The target was PhnG, a protein of the phosphonate C-P lyase system from Pseudomonadota.

Target sequence: MSERLLQVESSVEVNMKKTTSRNAWMAVLAHSPVSELEQQWASMPKPRFQWIRRPEHGAVMLRGCVGRTGMIFNLGEASVTRCTLQIETGEIGIAYVLGRGKRHAALAAVFDGLMQHEQRNGGDVFSSLIDRLQRRLDEQTRETTTQTFMSKVDFFMVGQGGGSK

Starting antibody Fv, numbered sequentially along each chain: VH: QVQLQESGPGLVKPSETLSLTCSVSGASVKEYYWIWIRQPAGKGLEWIGRFLSPWLTSYNPSLRSRVTMSVDTSKNQFSLKLTSVTAADTAVYYCAREDFDLDTGDTRTYWGQGTLVTVSS VL: DIQMTQSPATLSASVGDRVSITCRASQSINDRLAWYQQKPGKAPKLLIYKASSLESGVPSRFSGSGSGSEFTLTISSLQPDDFAIYYCQQHYLNLWTFGQGTKVEIK

In silico complex, binder last:
Amino acid sequence: MSERLLQVESSVEVNMKKTTSRNAWMAVLAHSPVSELEQQWASMPKPRFQWIRRPEHGAVMLRGCVGRTGMIFNLGEASVTRCTLQIETGEIGIAYVLGRGKRHAALAAVFDGLMQHEQRNGGDVFSSLIDRLQRRLDEQTRETTTQTFMSKVDFFMVGQGGGSK
Amino acid sequence: QVQLQESGPGLVKPSETLSLTCSVSGASVKEYYWIWIRQPAGKGLEWIGRFLSPWLTSYNPSLRSRVTMSVDTSKNQFSLKLTSVTAADTAVYYCAREDFDLDTGDTRTYWGQGTLVTVSS
Amino acid sequence: DIQMTQSPATLSASVGDRVSITCRASQSINDRLAWYQQKPGKAPKLLIYKASSLESGVPSRFSGSGSGSEFTLTISSLQPDDFAIYYCQQHYLNLWTFGQGTKVEIK
């Protein structure tokens, strides 16, 4: 039983470690500033695509976790933008982006398709983009955590909405 | 205005490599998809391939093993190489530019004038 | 691989006739179809893009219709300049496919 569970977990981990997992790069694309995606897009030839589902707005339930137990509870609803497209090489790109940014969703979906193509055919252009964006997100998370920790008293007293510059 | 001009040998011997160049003016070769098409005399149009970048290139499966396309950004040129040619490769060869509008999804193609390549001993 | 079947192969008609050329795809290609006209010794000229949109400078007697897997090019009243070979071309995915062509000849 435990040996079979370890093999299943190892198999899943090996697959995710062997390549950047699709869930991982989709999250990176969705959470990165659209300006980063626009910068990459501006510097590259533009692949063709077909809409399967044009960008549309919806709502999702935001959920939080309590401590290390992983207990999940609902925080509220948020606007999302989703789309689905097929890039010209056949891969289907999907994006869900918080907010109402249709362009962000479109670019994220295109890069999702291009990452899939790159994983199948070799190359490192888009995996390098994902790695770079991930590092930037990790830096922003550490900065936010450090700033929150260092300014816990100030933040609490000021009541900053949005919490940033 | 973007202009395309094919150039290369008019005659190639069997088993050799056919090399063609498309010179581009009015736009950068980095901005568009570049396409080669050919037409044997009295026959229909045959797509050879589309080149966007080394990581995003598509070839006609029947020609895939013999075809290489490349871009020279310093000369603003797009090139085709077809290896191990035979008489069946005699055709008019066209280069083309594909323009895709992200917002409308429209695709338009602008063709060069074509150049005849004859494969003969 | 998406195959394009074009019919008829040859069409004999007189000036003033209404003619139609059909093109069938082996699978749905949505509206990713173009029609070209080619005259001897010339490169193909785009007539219709997006299945039904008329290219700038093309006479209004040309029209395209259809979507999915069946498409039609119609010339409402043939003119002497319209005797040529017509090709359909799909570009749904990364591979292009041309129809075999339809030669429109003077009867």

All structures and outcomes described here were computed rather than measured, and real binding may differ.

## Round 1: heavy 55

Swapping heavy Trp55 to Leu, in CDR-H2, was expected to enhance affinity. The tryptophan had lain against target Met44, Leu114, Val125 and Phe126. Leucine kept Phe126, packed on the helical residues His117 and Glu118, and made a backbone hydrogen bond with His117, while heavy Leu56 picked up target Leu114. The smaller hydrophobic side chain may have let the loop settle against the helix. This design became the reference.

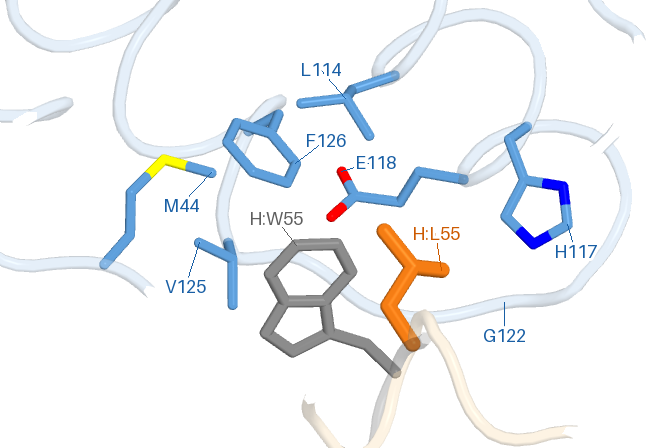
Heavy Trp55 to Leu near target Leu114, His117, Glu118 and Phe126, with the old side chain gray, the new one orange and target residues blue. In every panel, a dashed line is a polar contact in that particular model; the text goes by what most predictions agree on, which may be fewer bonds.

## Round 2: heavy 55 and light 92

Heavy Leu55 to Ile, together with light Tyr92 to Phe, reduced predicted binding. No reliable pose emerged. Isoleucine branches closer to the backbone and might have disturbed the fit at target His117. Phenylalanine removed the hydroxyl from a CDR-L3 residue that only grazed target Arg48, Gln50 and Gln86. Either swap could have been responsible.

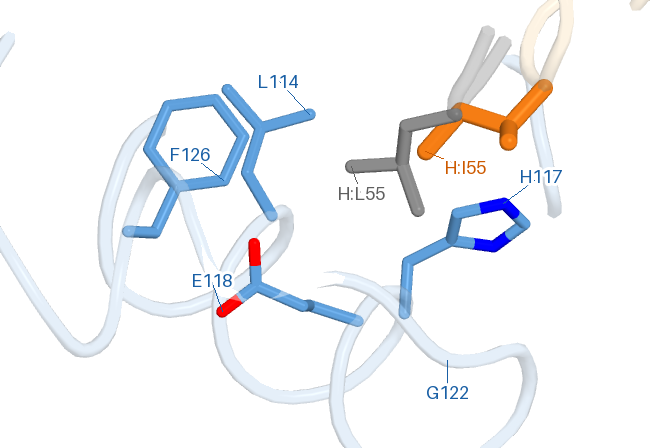
Heavy Leu55 to Ile beside target His117, Glu118 and Phe126.

## Round 3: heavy 107

Heavy Thr107 to Asn, in CDR-H3, was predicted to be severely damaging. The threonine had only brushed target Arg48, and the variant could not be placed with confidence. So slight a contact did not explain the loss, though threonine may have helped shape its loop.

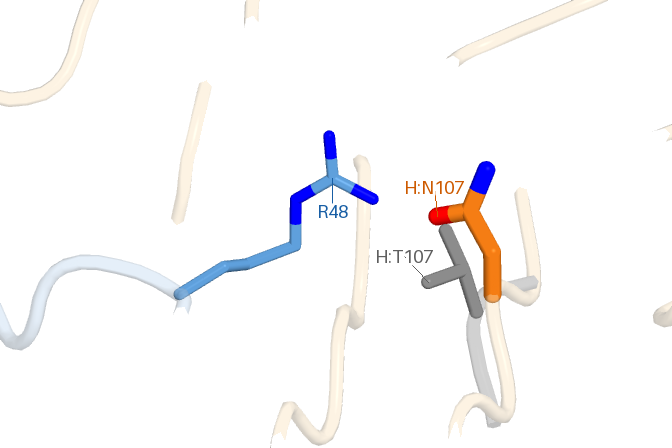
Heavy Thr107 to Asn near target Arg48, with the variant laid onto the earlier design's pose.

## Round 4: light 32 and 93

Predicted binding fell sharply with light Arg32 to Ser and light Leu93 to Phe. Arg32, in CDR-L1, had made marginal contact with target Gln50. Leu93, in CDR-L3, had packed on target Glu88 and formed a backbone hydrogen bond with Arg48. An aromatic ring might have crowded that site, but the pose was uncertain and the two effects could not be separated.

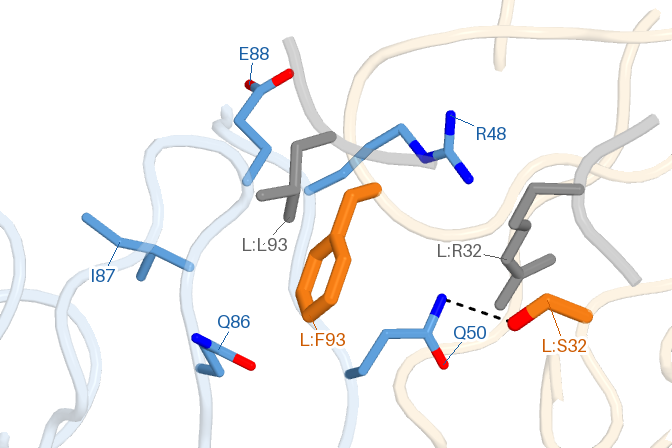
Light Leu93 to Phe and light Arg32 to Ser near target Arg48, Gln50 and Glu88.

## Round 5: heavy 103

The swap of heavy Asp103 to Met was expected to reduce affinity. This CDR-H3 aspartate had no persistent contact with the target, and the variant gave no dependable pose. The contacts offered no explanation, although losing a negative charge could matter near a surface bearing several arginines.

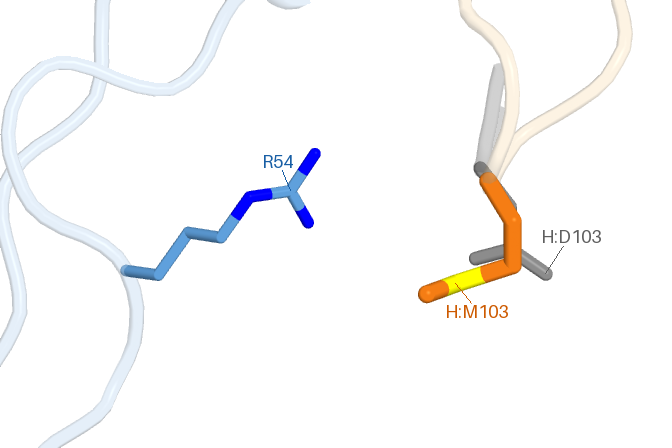
Heavy Asp103 to Met near target Arg54, with the variant superimposed on the earlier design's pose.

## Round 6: light 91

Light His91 to Ser, in CDR-L3, greatly reduced predicted binding. The histidine had made a backbone hydrogen bond with target Arg48, and the serine variant had no well-defined binding position. Serine can in principle form the same bond, so the cause was unclear.

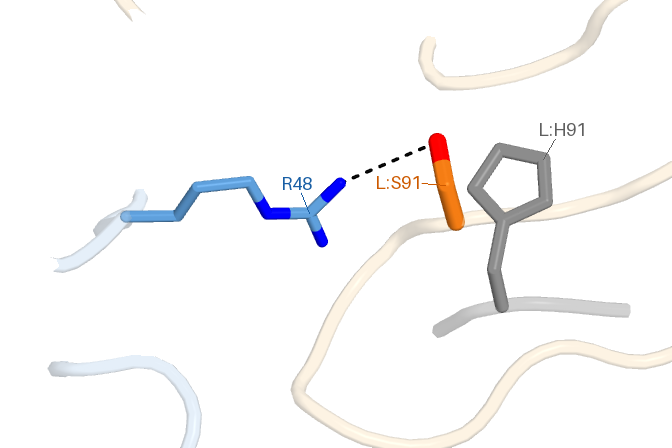
Light His91 to Ser beside target Arg48.

## Round 7: light 93

On its own, light Leu93 to Ser was predicted to be highly damaging. Leucine had combined a backbone hydrogen bond to target Arg48 with packing on Glu88, whereas the variant's pose was unreliable. A short polar side chain probably could not replace leucine's nonpolar surface between these two target loops.

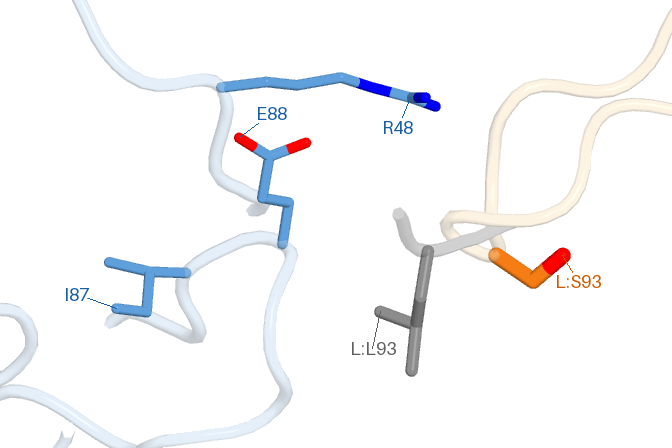
Light Leu93 to Ser near target Arg48, Ile87 and Glu88.

## Round 8: heavy 33 and 107

Combining heavy Tyr33 to Trp with heavy Thr107 to Ile was expected to reduce affinity substantially. Tyr33, in CDR-H1, had hydrogen-bonded to target Glu88 and the Arg48 backbone, and had packed on Glu88. Tryptophan is bulkier and lacks the hydroxyl, which may have spoiled that arrangement. However, the complex could not be modelled confidently, and replacing Thr107 alone had already been costly, so the blame remained open.

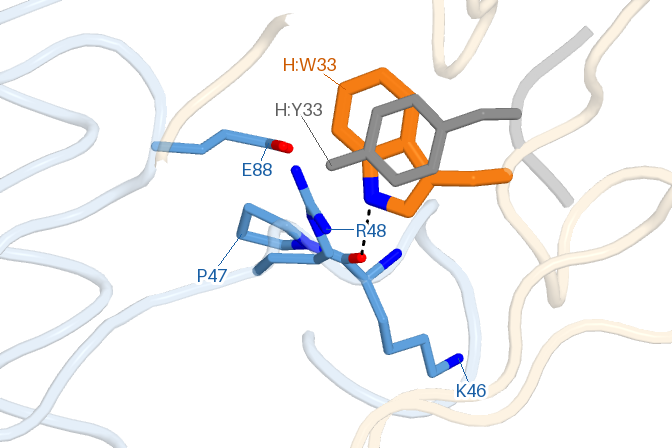
Heavy Tyr33 to Trp near target Lys46, Pro47, Arg48 and Glu88.

## Round 9: heavy 30 and 52

Heavy Lys30 to Arg, paired with heavy Leu52 to Gly, was expected to enhance affinity greatly. Arg30, in CDR-H1, only skimmed target Ser43, Met44 and Pro45, much as lysine had skimmed Pro45. In CDR-H2, Leu52 had packed on target Pro45 and Pro47, while glycine hardly reached Pro45.

The gains lay with their neighbours. Heavy Glu31 now packed on target Ser43 and made a backbone hydrogen bond with Lys46, and heavy Tyr33 packed on Pro45. In exchange, Tyr33 lost its bond to the Arg48 backbone, and heavy Leu56 left target Pro47 and Leu114. Removing the leucine may have let the target's proline-containing loop approach CDR-H1, though neither swap was tested alone. Both entered the reference.

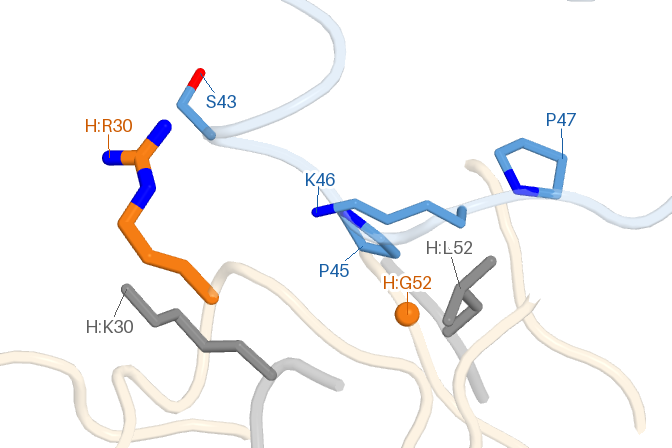
Heavy Leu52 to Gly and heavy Lys30 to Arg near target Ser43, Pro45, Lys46 and Pro47.

## Round 10: light 91

Light His91 to Ser, made this time in the new reference, left predicted binding essentially unchanged. Serine preserved the backbone hydrogen bond with target Arg48 but gave up histidine's packing on it. The contrast with round 6 suggested that the cost depended on the rest of the interface, perhaps because the altered heavy chain now held the pose more securely. The reference kept histidine.

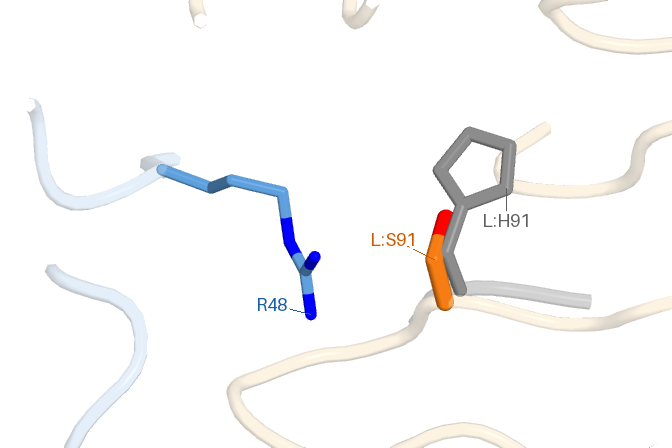
Light His91 to Ser next to target Arg48.

## Round 11: heavy 102 and light 94

Heavy Leu102 to Glu with light Asn94 to Asp was predicted to be damaging. Leu102, in CDR-H3, had nestled among target Trp41, Phe49, Arg103, Ala106 and Leu107. Glutamate still packed on both aromatics, hydrogen-bonded to Trp41 and formed a salt bridge with Arg103, but lost Ala106 and Leu107. Light Asp94 retained the backbone-to-backbone bond and packing with target Glu88, and added Thr89.

Elsewhere, heavy Leu56 regained target Leu114, but heavy Glu31 lost Ser43 and Lys46, and heavy Tyr33 lost its bond to Glu88. Placing a charge in a largely hydrophobic patch, or an acid beside Glu88, could each have outweighed the new bonds.

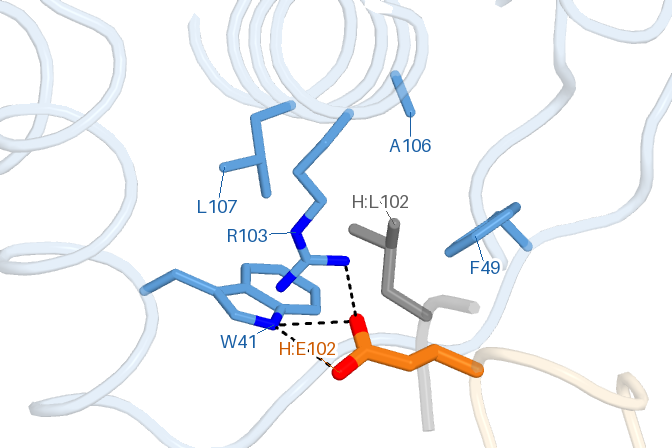
Heavy Leu102 to Glu among target Trp41, Phe49, Arg103, Ala106 and Leu107.

## Round 12: heavy 102

Heavy Leu102 to Ile was predicted to be tolerated, with no clear gain or loss. Isoleucine kept target Trp41, Phe49, Ala106 and Leu107 but dropped Arg103, while heavy Phe100 gained Pro47. The patch appeared to accept either aliphatic shape. Leucine stayed in the reference.

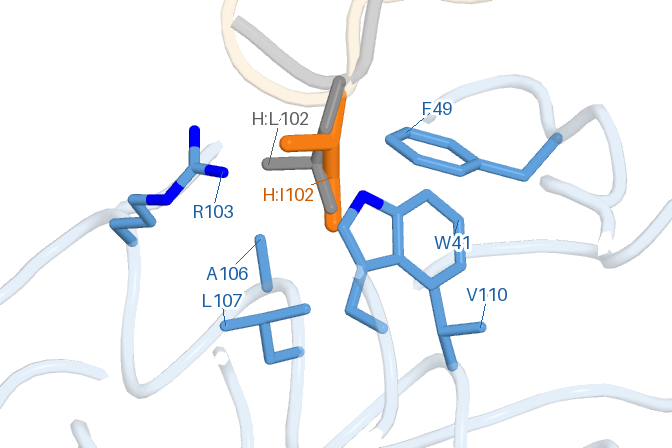
Heavy Leu102 to Ile among target Trp41, Phe49, Ala106 and Leu107.

## Round 13: heavy 30 and light 93

Predicted binding was reduced by heavy Arg30 to Lys together with light Leu93 to Ile. Lysine grazed the same target residues as arginine. Isoleucine kept the backbone bond with target Arg48 but lost packing on Gln86 and Glu88. Light Asn94 also lost its hold on Glu88, as did the heavy Tyr33 hydrogen bond. Heavy Phe100 gained target Trp41, and light Lys50 came near the like-charged target Arg54. The cluster of losses around Glu88 pointed toward the isoleucine, without isolating it.

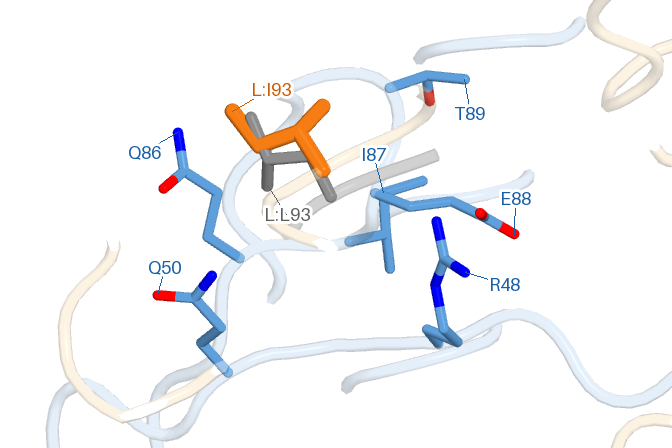
Light Leu93 to Ile near target Arg48, Gln86 and Glu88.

## Round 14: light 95

With light Leu95 to Phe, in CDR-L3, predicted binding was about the same. Both side chains made only glancing contact with target Arg48, so the ring seemingly had little to engage. Light Tyr92 gained a backbone hydrogen bond with target Gln50, without evident benefit. The swap was not carried forward.

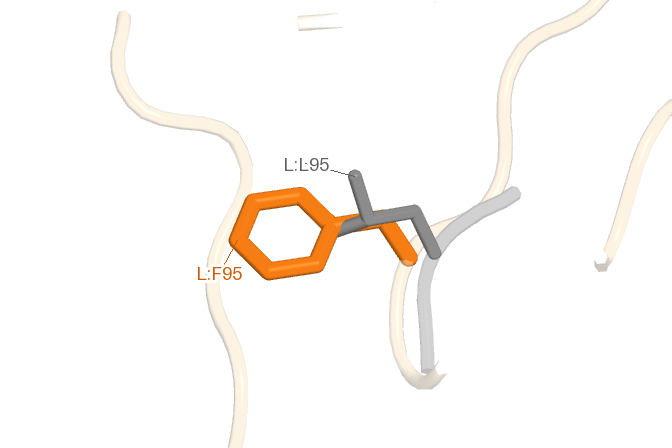
Light Leu95 to Phe, with no target residue close enough to be drawn.

## Round 15: heavy 105

Heavy Gly105 to Gln, in CDR-H3, was predicted to be advantageous. Glycine had made no lasting contact, whereas glutamine packed on target Phe49 and Trp51, along a strand, and hydrogen-bonded to Trp51. Its methylene groups and amide plausibly suited an aromatic surface that also offered a polar partner. Heavy Phe100 gained target Pro47 and light Tyr92 gained a backbone bond with Gln50, while heavy Leu102 lost Ala106. This design became the reference.

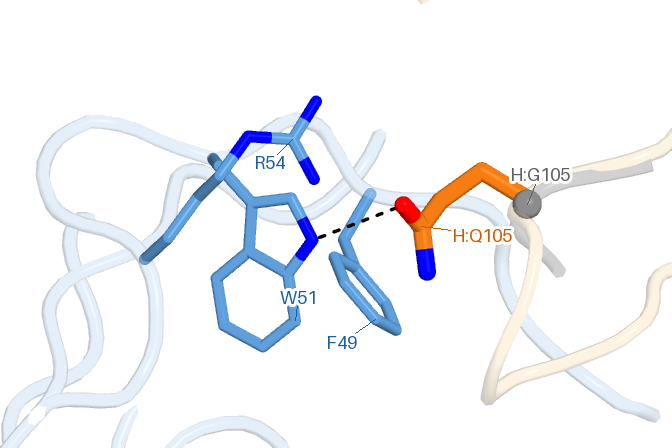
Heavy Gly105 to Gln near target Phe49, Trp51 and Arg54.

## What the predictions favored

The best design overall carried four heavy-chain swaps: Lys30 to Arg, Leu52 to Gly, Trp55 to Leu and Gly105 to Gln. Its predicted binding was far better than that of the starting design, and its interface was modelled with confidence.

Final sequence: VH: QVQLQESGPGLVKPSETLSLTCSVSGASVREYYWIWIRQPAGKGLEWIGRFGSPLLTSYNPSLRSRVTMSVDTSKNQFSLKLTSVTAADTAVYYCAREDFDLDTQDTRTYWGQGTLVTVSS VL: DIQMTQSPATLSASVGDRVSITCRASQSINDRLAWYQQKPGKAPKLLIYKASSLESGVPSRFSGSGSGSEFTLTISSLQPDDFAIYYCQQHYLNLWTFGQGTKVEIK

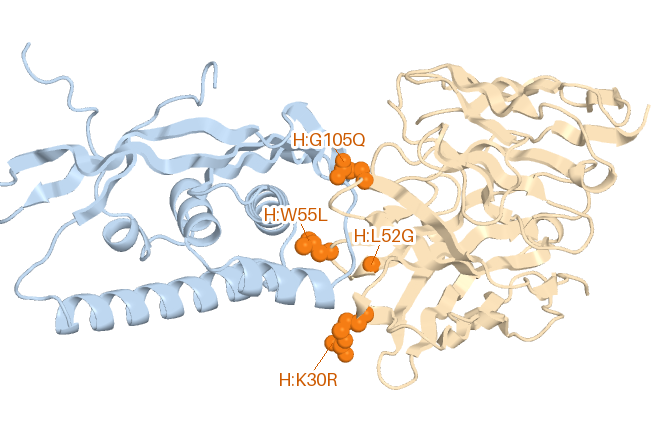
The whole final complex, with the target pale blue, the binder pale orange and the side chains that differ from the start as orange spheres.

The modelled interface centred on target Arg48 and Glu88. Arg48 formed a salt bridge with heavy Glu98 and backbone hydrogen bonds with light His91 and Leu93. Glu88 was held by heavy Tyr33, heavy Arg50 and the light Asn94 backbone. Around this polar core, the predictions favored leucine at heavy 55 against target His117 and Phe126, leucine or isoleucine at heavy 102 against Trp41 and Phe49, and glutamine at heavy 105 reaching Trp51. Near target Pro45, they favored glycine at heavy 52 in company with arginine at heavy 30.

They argued against replacing light Leu93, heavy Thr107 or heavy Asp103, the last of which formed a salt bridge with target Arg103 in the final model. Serine at light 91 was acceptable in only one of two settings. Tryptophan at heavy 33 and acids at heavy 102 or light 94 also warranted caution, though each was seen only alongside another swap.